A single tryptophan lies among the strands and loops that make up our binding site, with tyrosines, aliphatic side chains and charged residues for company. The target is a lipocalin-like domain-containing protein from Flavobacterium, and the binder is a nanobody. Every structure and binding outcome here comes from computation, and none from experiment.

Here is the target: MMKKIIPIIFILLAFTSCSDDDDNTNPLIGSWKLVKTRNFVYGAADYPNKETFTDYSDKNIVYTFDGKSNLTISIDGEKEEHEYEYKLDYLSGGPSSGEPKTQLVLIDNSKWTYGISDKGEMILGKSYVDGSDLYFVRQ

And here is the starting nanobody: QVQLVESGGALVQPGGSLRLSCAASGFTLRYNNVRWYRQAPGKEREWVAGMTYGNGETSYEDSVKGRFTISRDDARNTVYLQMNSLKPEDTAVYYCNVEPLLSYWGQGTQVTVSS

Modelled complex:
Amino acid sequence: MMKKIIPIIFILLAFTSCSDDDDNTNPLIGSWKLVKTRNFVYGAADYPNKETFTDYSDKNIVYTFDGKSNLTISIDGEKEEHEYEYKLDYLSGGPSSGEPKTQLVLIDNSKWTYGISDKGEMILGKSYVDGSDLYFVRQ
Amino acid sequence: QVQLVESGGALVQPGGSLRLSCAASGFTLRYNNVRWYRQAPGKEREWVAGMTYGNGETSYEDSVKGRFTISRDDARNTVYLQMNSLKPEDTAVYYCNVEPLLSYWGQGTQVTVSS
């Protein structure tokens, strides 16, 4: 029996056992510091879509997601309590719309797109409705 | 509970003035941009005015520039739109919007400009 075969068998069994456990660890759980936003600003009528960035890294704004659907937003140490859900769902329309489901974060039933940047930043997005995208680093 | 509630919409004659308010509860306006939008019957919702957090830079859609003034009172958690020299084409439902830390819309307040 080759040693290389044994590692492959263990990897397959381990991955199969891990993937059979549908009790997904929610990747949002923990504390995240807001570092910047990517904004769309409607200016002049002849150029309505303009992208800007706002730096929040010098502000003390922290989002804390727990495992019980609670989001605490701390702004300069003052806390606000919100509800969240991490789920695959349609961004707009419904099952008959033909659009694929995407990974969303619902905050007080408001839909945010979810992504991770190449730098490992969490991105909560509203650009799909000409809103801002929020960039976070893990605390 | 998070809410944005607009008020101050009314029926007014052309050339008149109104002041709209948008009261936020359950979250702080501080560090958020504030915006007003409007939607006339049969039209798409359009941006009217905005104010950035911090430095308070304001911007206006061309047709309201010089007539409308956006303001905010972060201590009272309230946004305002002062509307002067109102015209029939200003008739719409006016919506308050707050971004980016949270993204909320009010339910709107009706402004009707008619003789």

We number residues straight along each chain, with no antibody numbering scheme. Each design is compared with the parent sequence, meaning the best one so far, and mutations are always in the binder.

## Design 1: S103Y

We begin in CDR3 with S103Y, where the serine touches the target's K126. The model suggests that this mutation leaves affinity higher than before, so it enters the parent sequence. The tyrosine keeps K126 and also reaches W112 and V129, while the binder's E99 gains a hydrogen bond to the target's S132. The ring plausibly covers nonpolar surface that serine cannot reach.

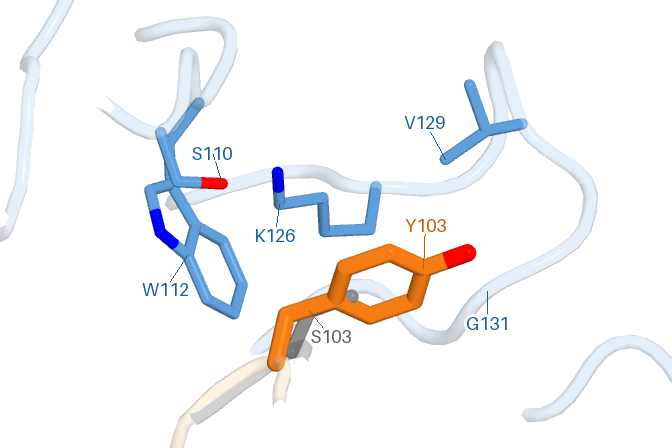
S103Y, with the old side chain in gray, the new one in orange, and target residues including W112, K126 and V129 in blue. Here and below, any dashes link polar atoms that lie close in one sampled model; the discussion ignores those that don't recur across predictions.

## Design 2: Y103D

Y103D swaps that ring, which rests against the target's W112, K126 and V129, for a small acid. If the binder takes it on, engagement with the target will likely be preserved. The parent keeps its tyrosine. Aspartate touches only K126, so contacts alone don't explain the tie. Perhaps a negative charge near the lysine makes up for lost packing.

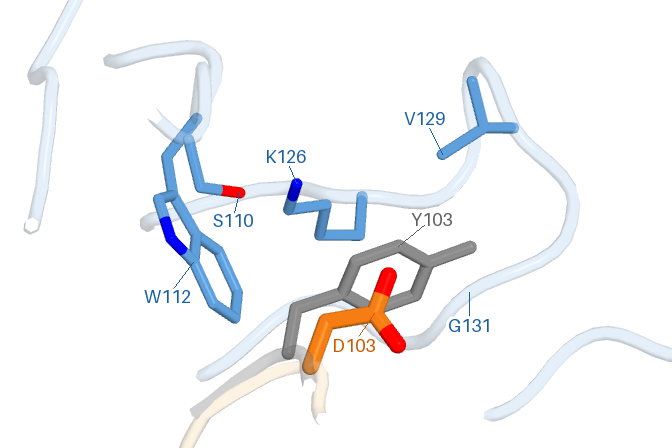
Y103D beside the target's W112, K126 and V129.

## Design 3: L101V and Y103R

Now we pair L101V with Y103R. The leucine touches the target's Y56 and I61 and makes a backbone hydrogen bond to Y63, while the tyrosine covers W112, K126 and V129. Here's what the pair does in the prediction: it lowers affinity, and we leave both behind. Valine retains only I61. Arginine loses W112, lies against K126 and G131, and hydrogen-bonds to the backbone of V129. Thinner packing or a positive charge beside a lysine could be the cost, but we cannot separate them.

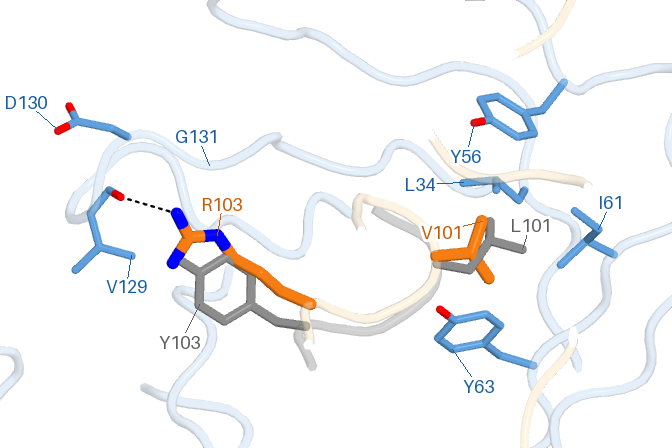
L101V and Y103R, with the target's Y56, I61, Y63 and V129.

## Design 4: R35S and L101I

R35S changes a CDR1 arginine that only grazes the target's F40, and L101I reshapes the leucine at Y56, I61 and Y63. This variant, modelled in complex with the target, is seemingly a stronger binder, and it becomes the parent. Serine makes no lasting contact, and isoleucine keeps Y56 and I61 without the backbone bond. The binder's L102 gains the target's Y63 and W112, while framework W47 leaves the target's Y42. CDR3 may be seated better, through either mutation or both.

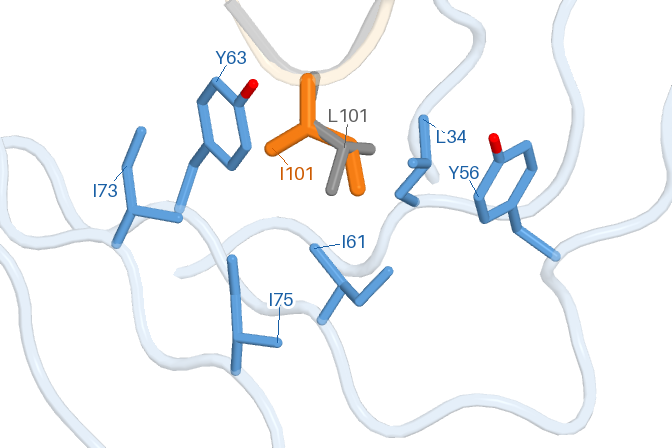
L101I among the target's L34, Y56, I61 and Y63.

## Design 5: T52N, G54D and L102Y

T52N and G54D alter CDR2 residues with no steady hold on the target. L102Y replaces a CDR3 leucine nestled among the target's Y63, I73, H82, I107 and W112. The model suggests that together they raise affinity, and all three carry forward.

Neither CDR2 residue makes a stable contact, and the tyrosine trades the leucine's packing for a hydrogen bond to the target's E80. The binder's I101 shifts from I61 to L34, and its E99 loses its bonds to S132. The E80 bond may help, but no single mutation can claim the gain.

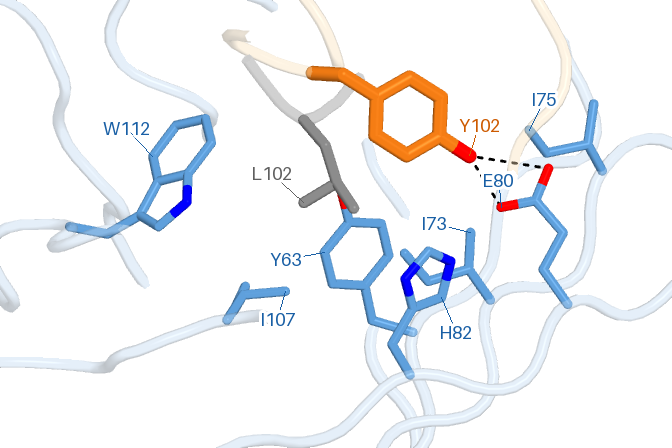
L102Y with the target's Y63, I73, E80, H82, I107 and W112.

## Design 6: E57R

E57R reverses a charge in CDR2, where the glutamate has no regular target partner. With this mutation, engagement will likely be preserved, and the parent stands. Arginine finds no partner either, so this position is probably too remote for its charge to matter much.

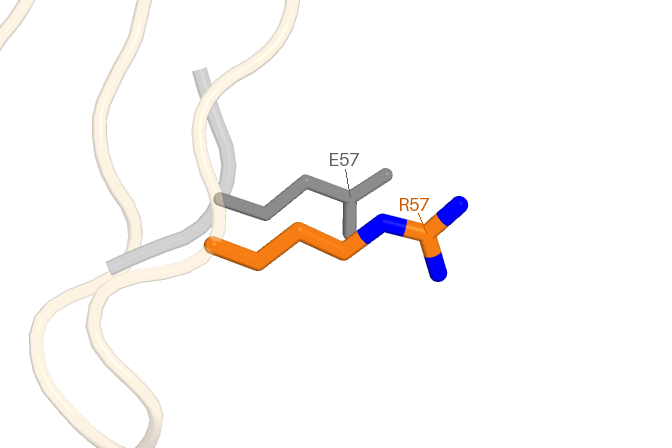
E57R, with no target residue near enough to be drawn.

## Design 7: F27L and Y31H

In CDR1, we combine F27L and Y31H. The phenylalanine only brushes the target's E80 and H82. The tyrosine touches K59, I61, I75 and D76, hydrogen-bonds to D76, and bonds through its backbone to Y56. Here's what these mutations do: they sharply lower predicted affinity, so neither is kept.

Leucine still skims E80, but histidine holds only I75, and the binder's R30 loses its salt bridge to D76. New hydrogen bonds from the binder's T28 to E80 and from I101 to Y63 apparently cannot compensate. Either mutation might be unsettling the loop.

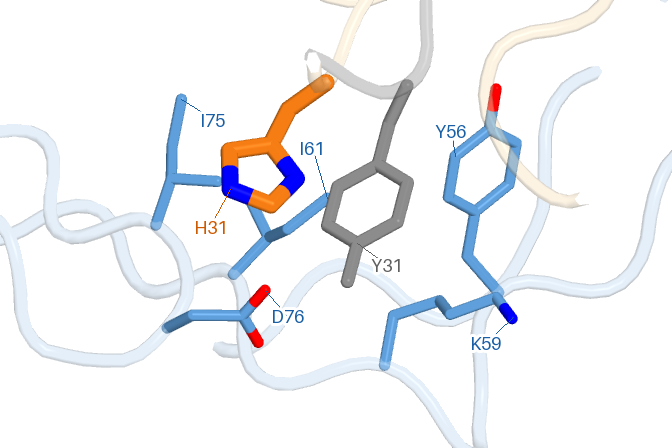
Y31H near the target's Y56, K59, I61, I75 and D76.

## Design 8: Y53L

Y53L removes a CDR2 ring that leans on the target's Y56. Modelled in the complex, this variant is seemingly a stronger binder, and it becomes our parent. The leucine itself has no steady contact. However, the binder's D54 now forms a salt bridge with K59, and its Y102 gains I73. The benefit looks indirect: losing the ring may let neighboring parts of the binder settle.

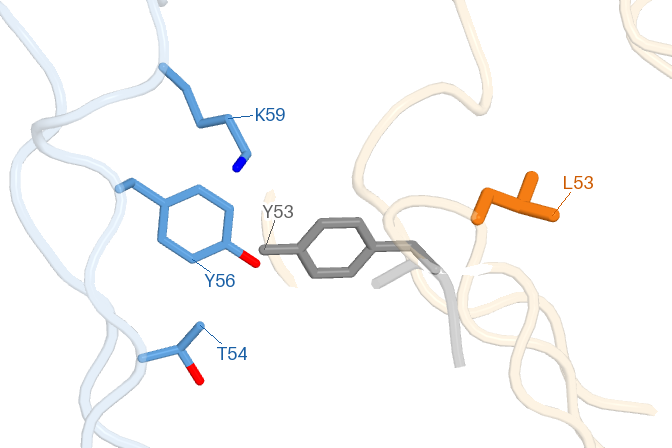
Y53L with the target's T54, Y56 and K59.

## Design 9: F27Y, I101L and Y102G

Next come F27Y, I101L and Y102G. The phenylalanine skims the target's E80 and H82, the isoleucine touches L34 and Y56, and the tyrosine lies against I73 and I75 while bonding to E80. The model suggests that this combination leaves affinity far lower, and the parent stays.

Position 27 remains marginal, leucine keeps only Y56, and glycine merely grazes W112. Framework V2 also loses the target's D108. Glycine is a natural suspect, since it removes a whole side chain and loosens the backbone, but it is not tested alone.

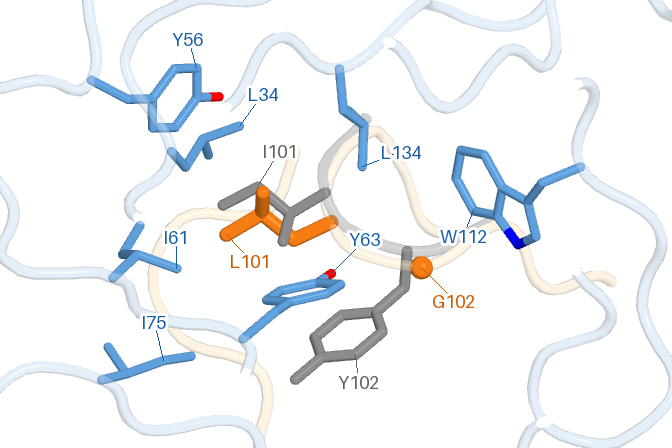
I101L and Y102G, with the target's L34, Y56, I75 and W112.

## Design 10: I101V

I101V trims a methyl group from the side chain touching the target's L34 and Y56. If the binder takes it on, engagement will likely be preserved, and we retain isoleucine. Valine keeps both contacts and adds a backbone hydrogen bond to Y63, while the binder's T28 gains I75. Either branched side chain seems to fit. That points toward Y103R in design 3, although the parent differed there.

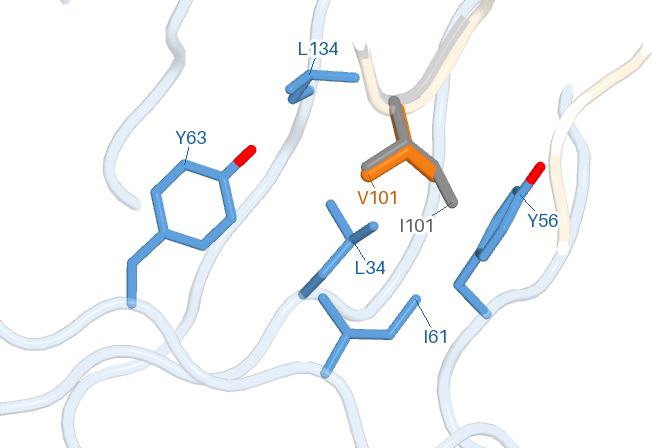
I101V among the target's L34, Y56, I61 and Y63.

## Design 11: G26R and T28N

Back in CDR1, we try G26R and T28N. The glycine is at the fringe of the target's E80 and H82, and the threonine's backbone hydrogen-bonds to E80. Here's what the pair does: it keeps predicted affinity about unchanged, so the parent holds. Arginine stays peripheral, and the binder's Y102 loses I75. Asparagine preserves the E80 bond, as we might expect when the bond comes from the backbone.

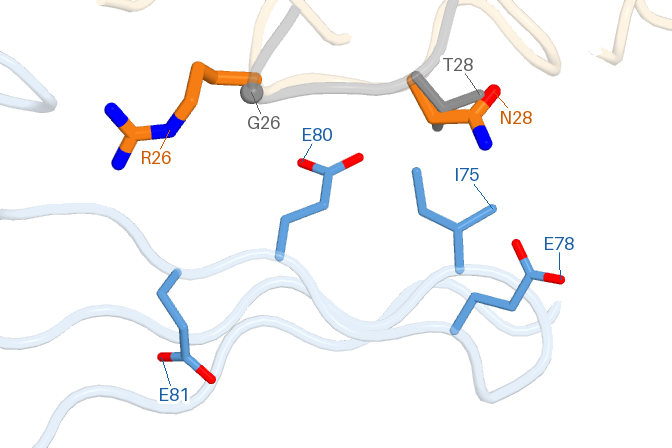
G26R and T28N near the target's I75, E78, E80 and E81.

## Design 12: Y102R

Y102R replaces the tyrosine that touches the target's I73 and I75 and hydrogen-bonds to E80. The modelled variant is seemingly no different as a binder, and tyrosine stays. Arginine gives up the packing but forms salt bridges with E80 and D108. With both greasy and acidic residues within reach, this position appears to accept either solution.

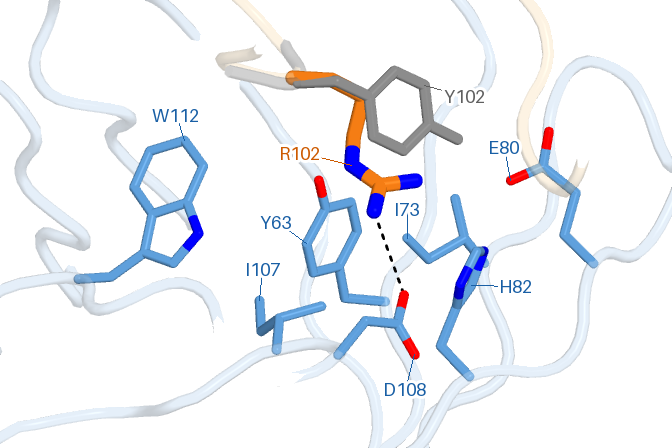
Y102R with the target's I73, E80, D108 and W112.

## Design 13: D54R

D54R reverses the CDR2 charge that pairs with the target's K59. The model suggests that affinity stays about where it was, and we keep the aspartate. Arginine lies against the target's T54 and Y56 instead, while the binder's Y102 loses I75 and its Y103 loses W112. The salt bridge looks replaceable, perhaps because the new packing offsets it.

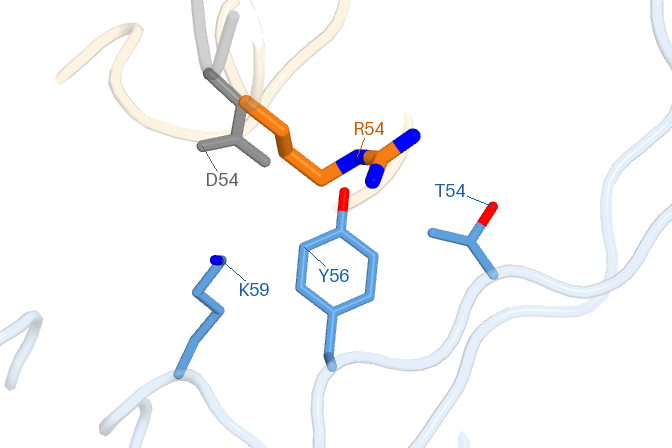
The binder's D54R beside the target's T54, Y56 and K59.

## Design 14: Y31V

Y31V shrinks the CDR1 residue that touches the target's K59, I75 and D76 and hydrogen-bonds to D76. With valine here, engagement will likely be preserved, and the parent is unchanged. Valine contacts only I75, and the binder's Y102 lets go of that residue. But the binder's R30 now rests on I75 and bonds to its backbone, and T28 leans on E80. Neighbors may be compensating, so losing the ring need not be what hurt design 7.

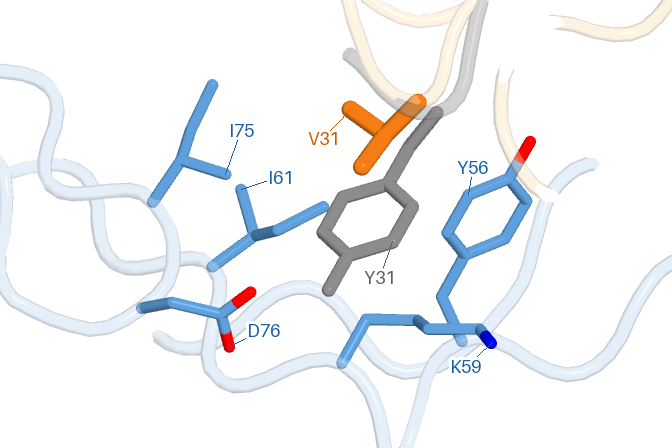
Y31V with the target's K59, I75 and D76.

## Design 15: G26P and Y104D

G26P alters the CDR1 glycine just grazing the target's E80 and H82, and Y104D alters a CDR3 tyrosine lightly touching I107 and D108. Here's what they do to the modelled binder: they lower affinity, and both are dropped.

Neither new residue holds a contact. The binder's T28 loses its backbone bond to E80, Y102 loses I73, and Q1 replaces V2 against D108. Proline may constrain CDR1 awkwardly, or aspartate may be repelled by D108.

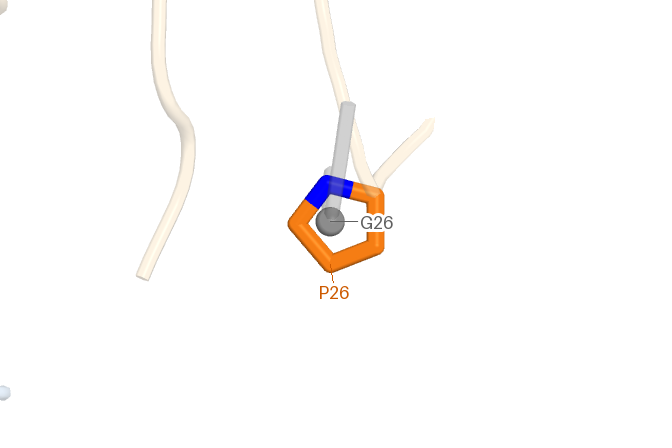
G26P, with the old binder laid onto the new pose and no target residue near enough to be drawn.

## Design 16: F27K, P100M and Y103I

Here we combine F27K, P100M and Y103I. The phenylalanine brushes the target's E80 and H82, and the proline sits on T37. The tyrosine covers W112, K126, V129 and G131 and bonds to the backbone of V129. This variant, modelled with the target, is seemingly a much weaker binder, and the parent stays.

The whole pose moves. Lysine gains a salt bridge with E80, methionine goes to Y56, and isoleucine keeps only W112 and K126. The binder's T28 loses its E80 bond, and I101 trades Y56 for I61. Removing a rigid proline and two rings may disturb the loops, though we cannot apportion the blame.

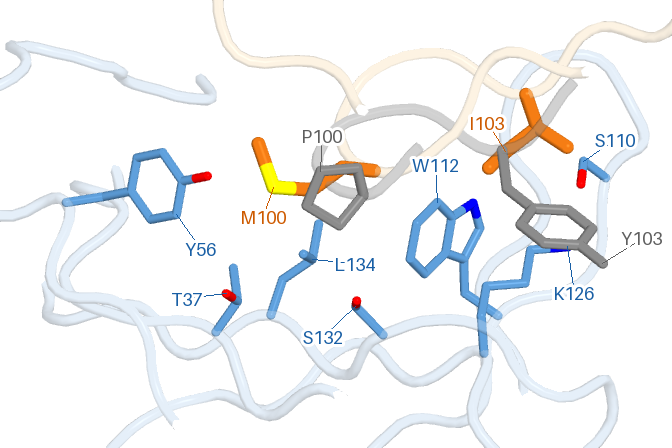
P100M and Y103I, with the target's T37, Y56, W112 and K126.

## The overall best and what the target wants

The best sequence is design 8, which carries R35S, T52N, Y53L, G54D, L101I, L102Y and S103Y. It is predicted to bind far better than the starting nanobody, with a confidently modelled interface.

Here is its sequence: QVQLVESGGALVQPGGSLRLSCAASGFTLRYNNVSWYRQAPGKEREWVAGMNLDNGETSYEDSVKGRFTISRDDARNTVYLQMNSLKPEDTAVYYCNVEPIYYYWGQGTQVTVSS

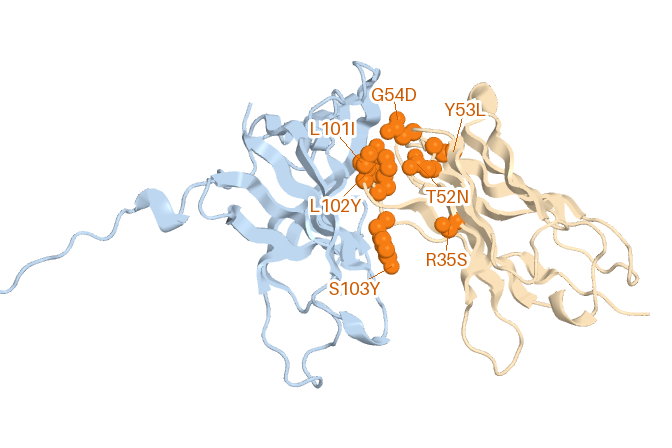
The final complex, with the target in pale blue, the binder in pale orange, and side chains that differ from the start as orange spheres.

The predictions favor an interface carried largely by CDR3. Proline 100 sits on the target's T37, and position 101 suits isoleucine or valine against L34 and Y56. Position 102 suits a large side chain that reaches E80, either tyrosine or arginine. At 103, tyrosine across W112, K126 and V129 improves on serine, although aspartate does about as well.

CDR1 supports this through a backbone bond from position 28 to the target's E80, a salt bridge from R30 to D76, and tyrosine or valine at 31 against I75. In CDR2, the predictions prefer leucine to tyrosine at 53 and tolerate either charge at 54 and 57.

What to avoid is less certain, because every predicted loss involves several mutations. The predictions argue for caution with glycine at 102, arginine or isoleucine at 103, histidine at 31, proline at 26, aspartate at 104, and replacing P100. They also favor leaving F27 alone: it hardly touches the target, yet every large drop includes a mutation there, so it may help hold CDR1 in shape.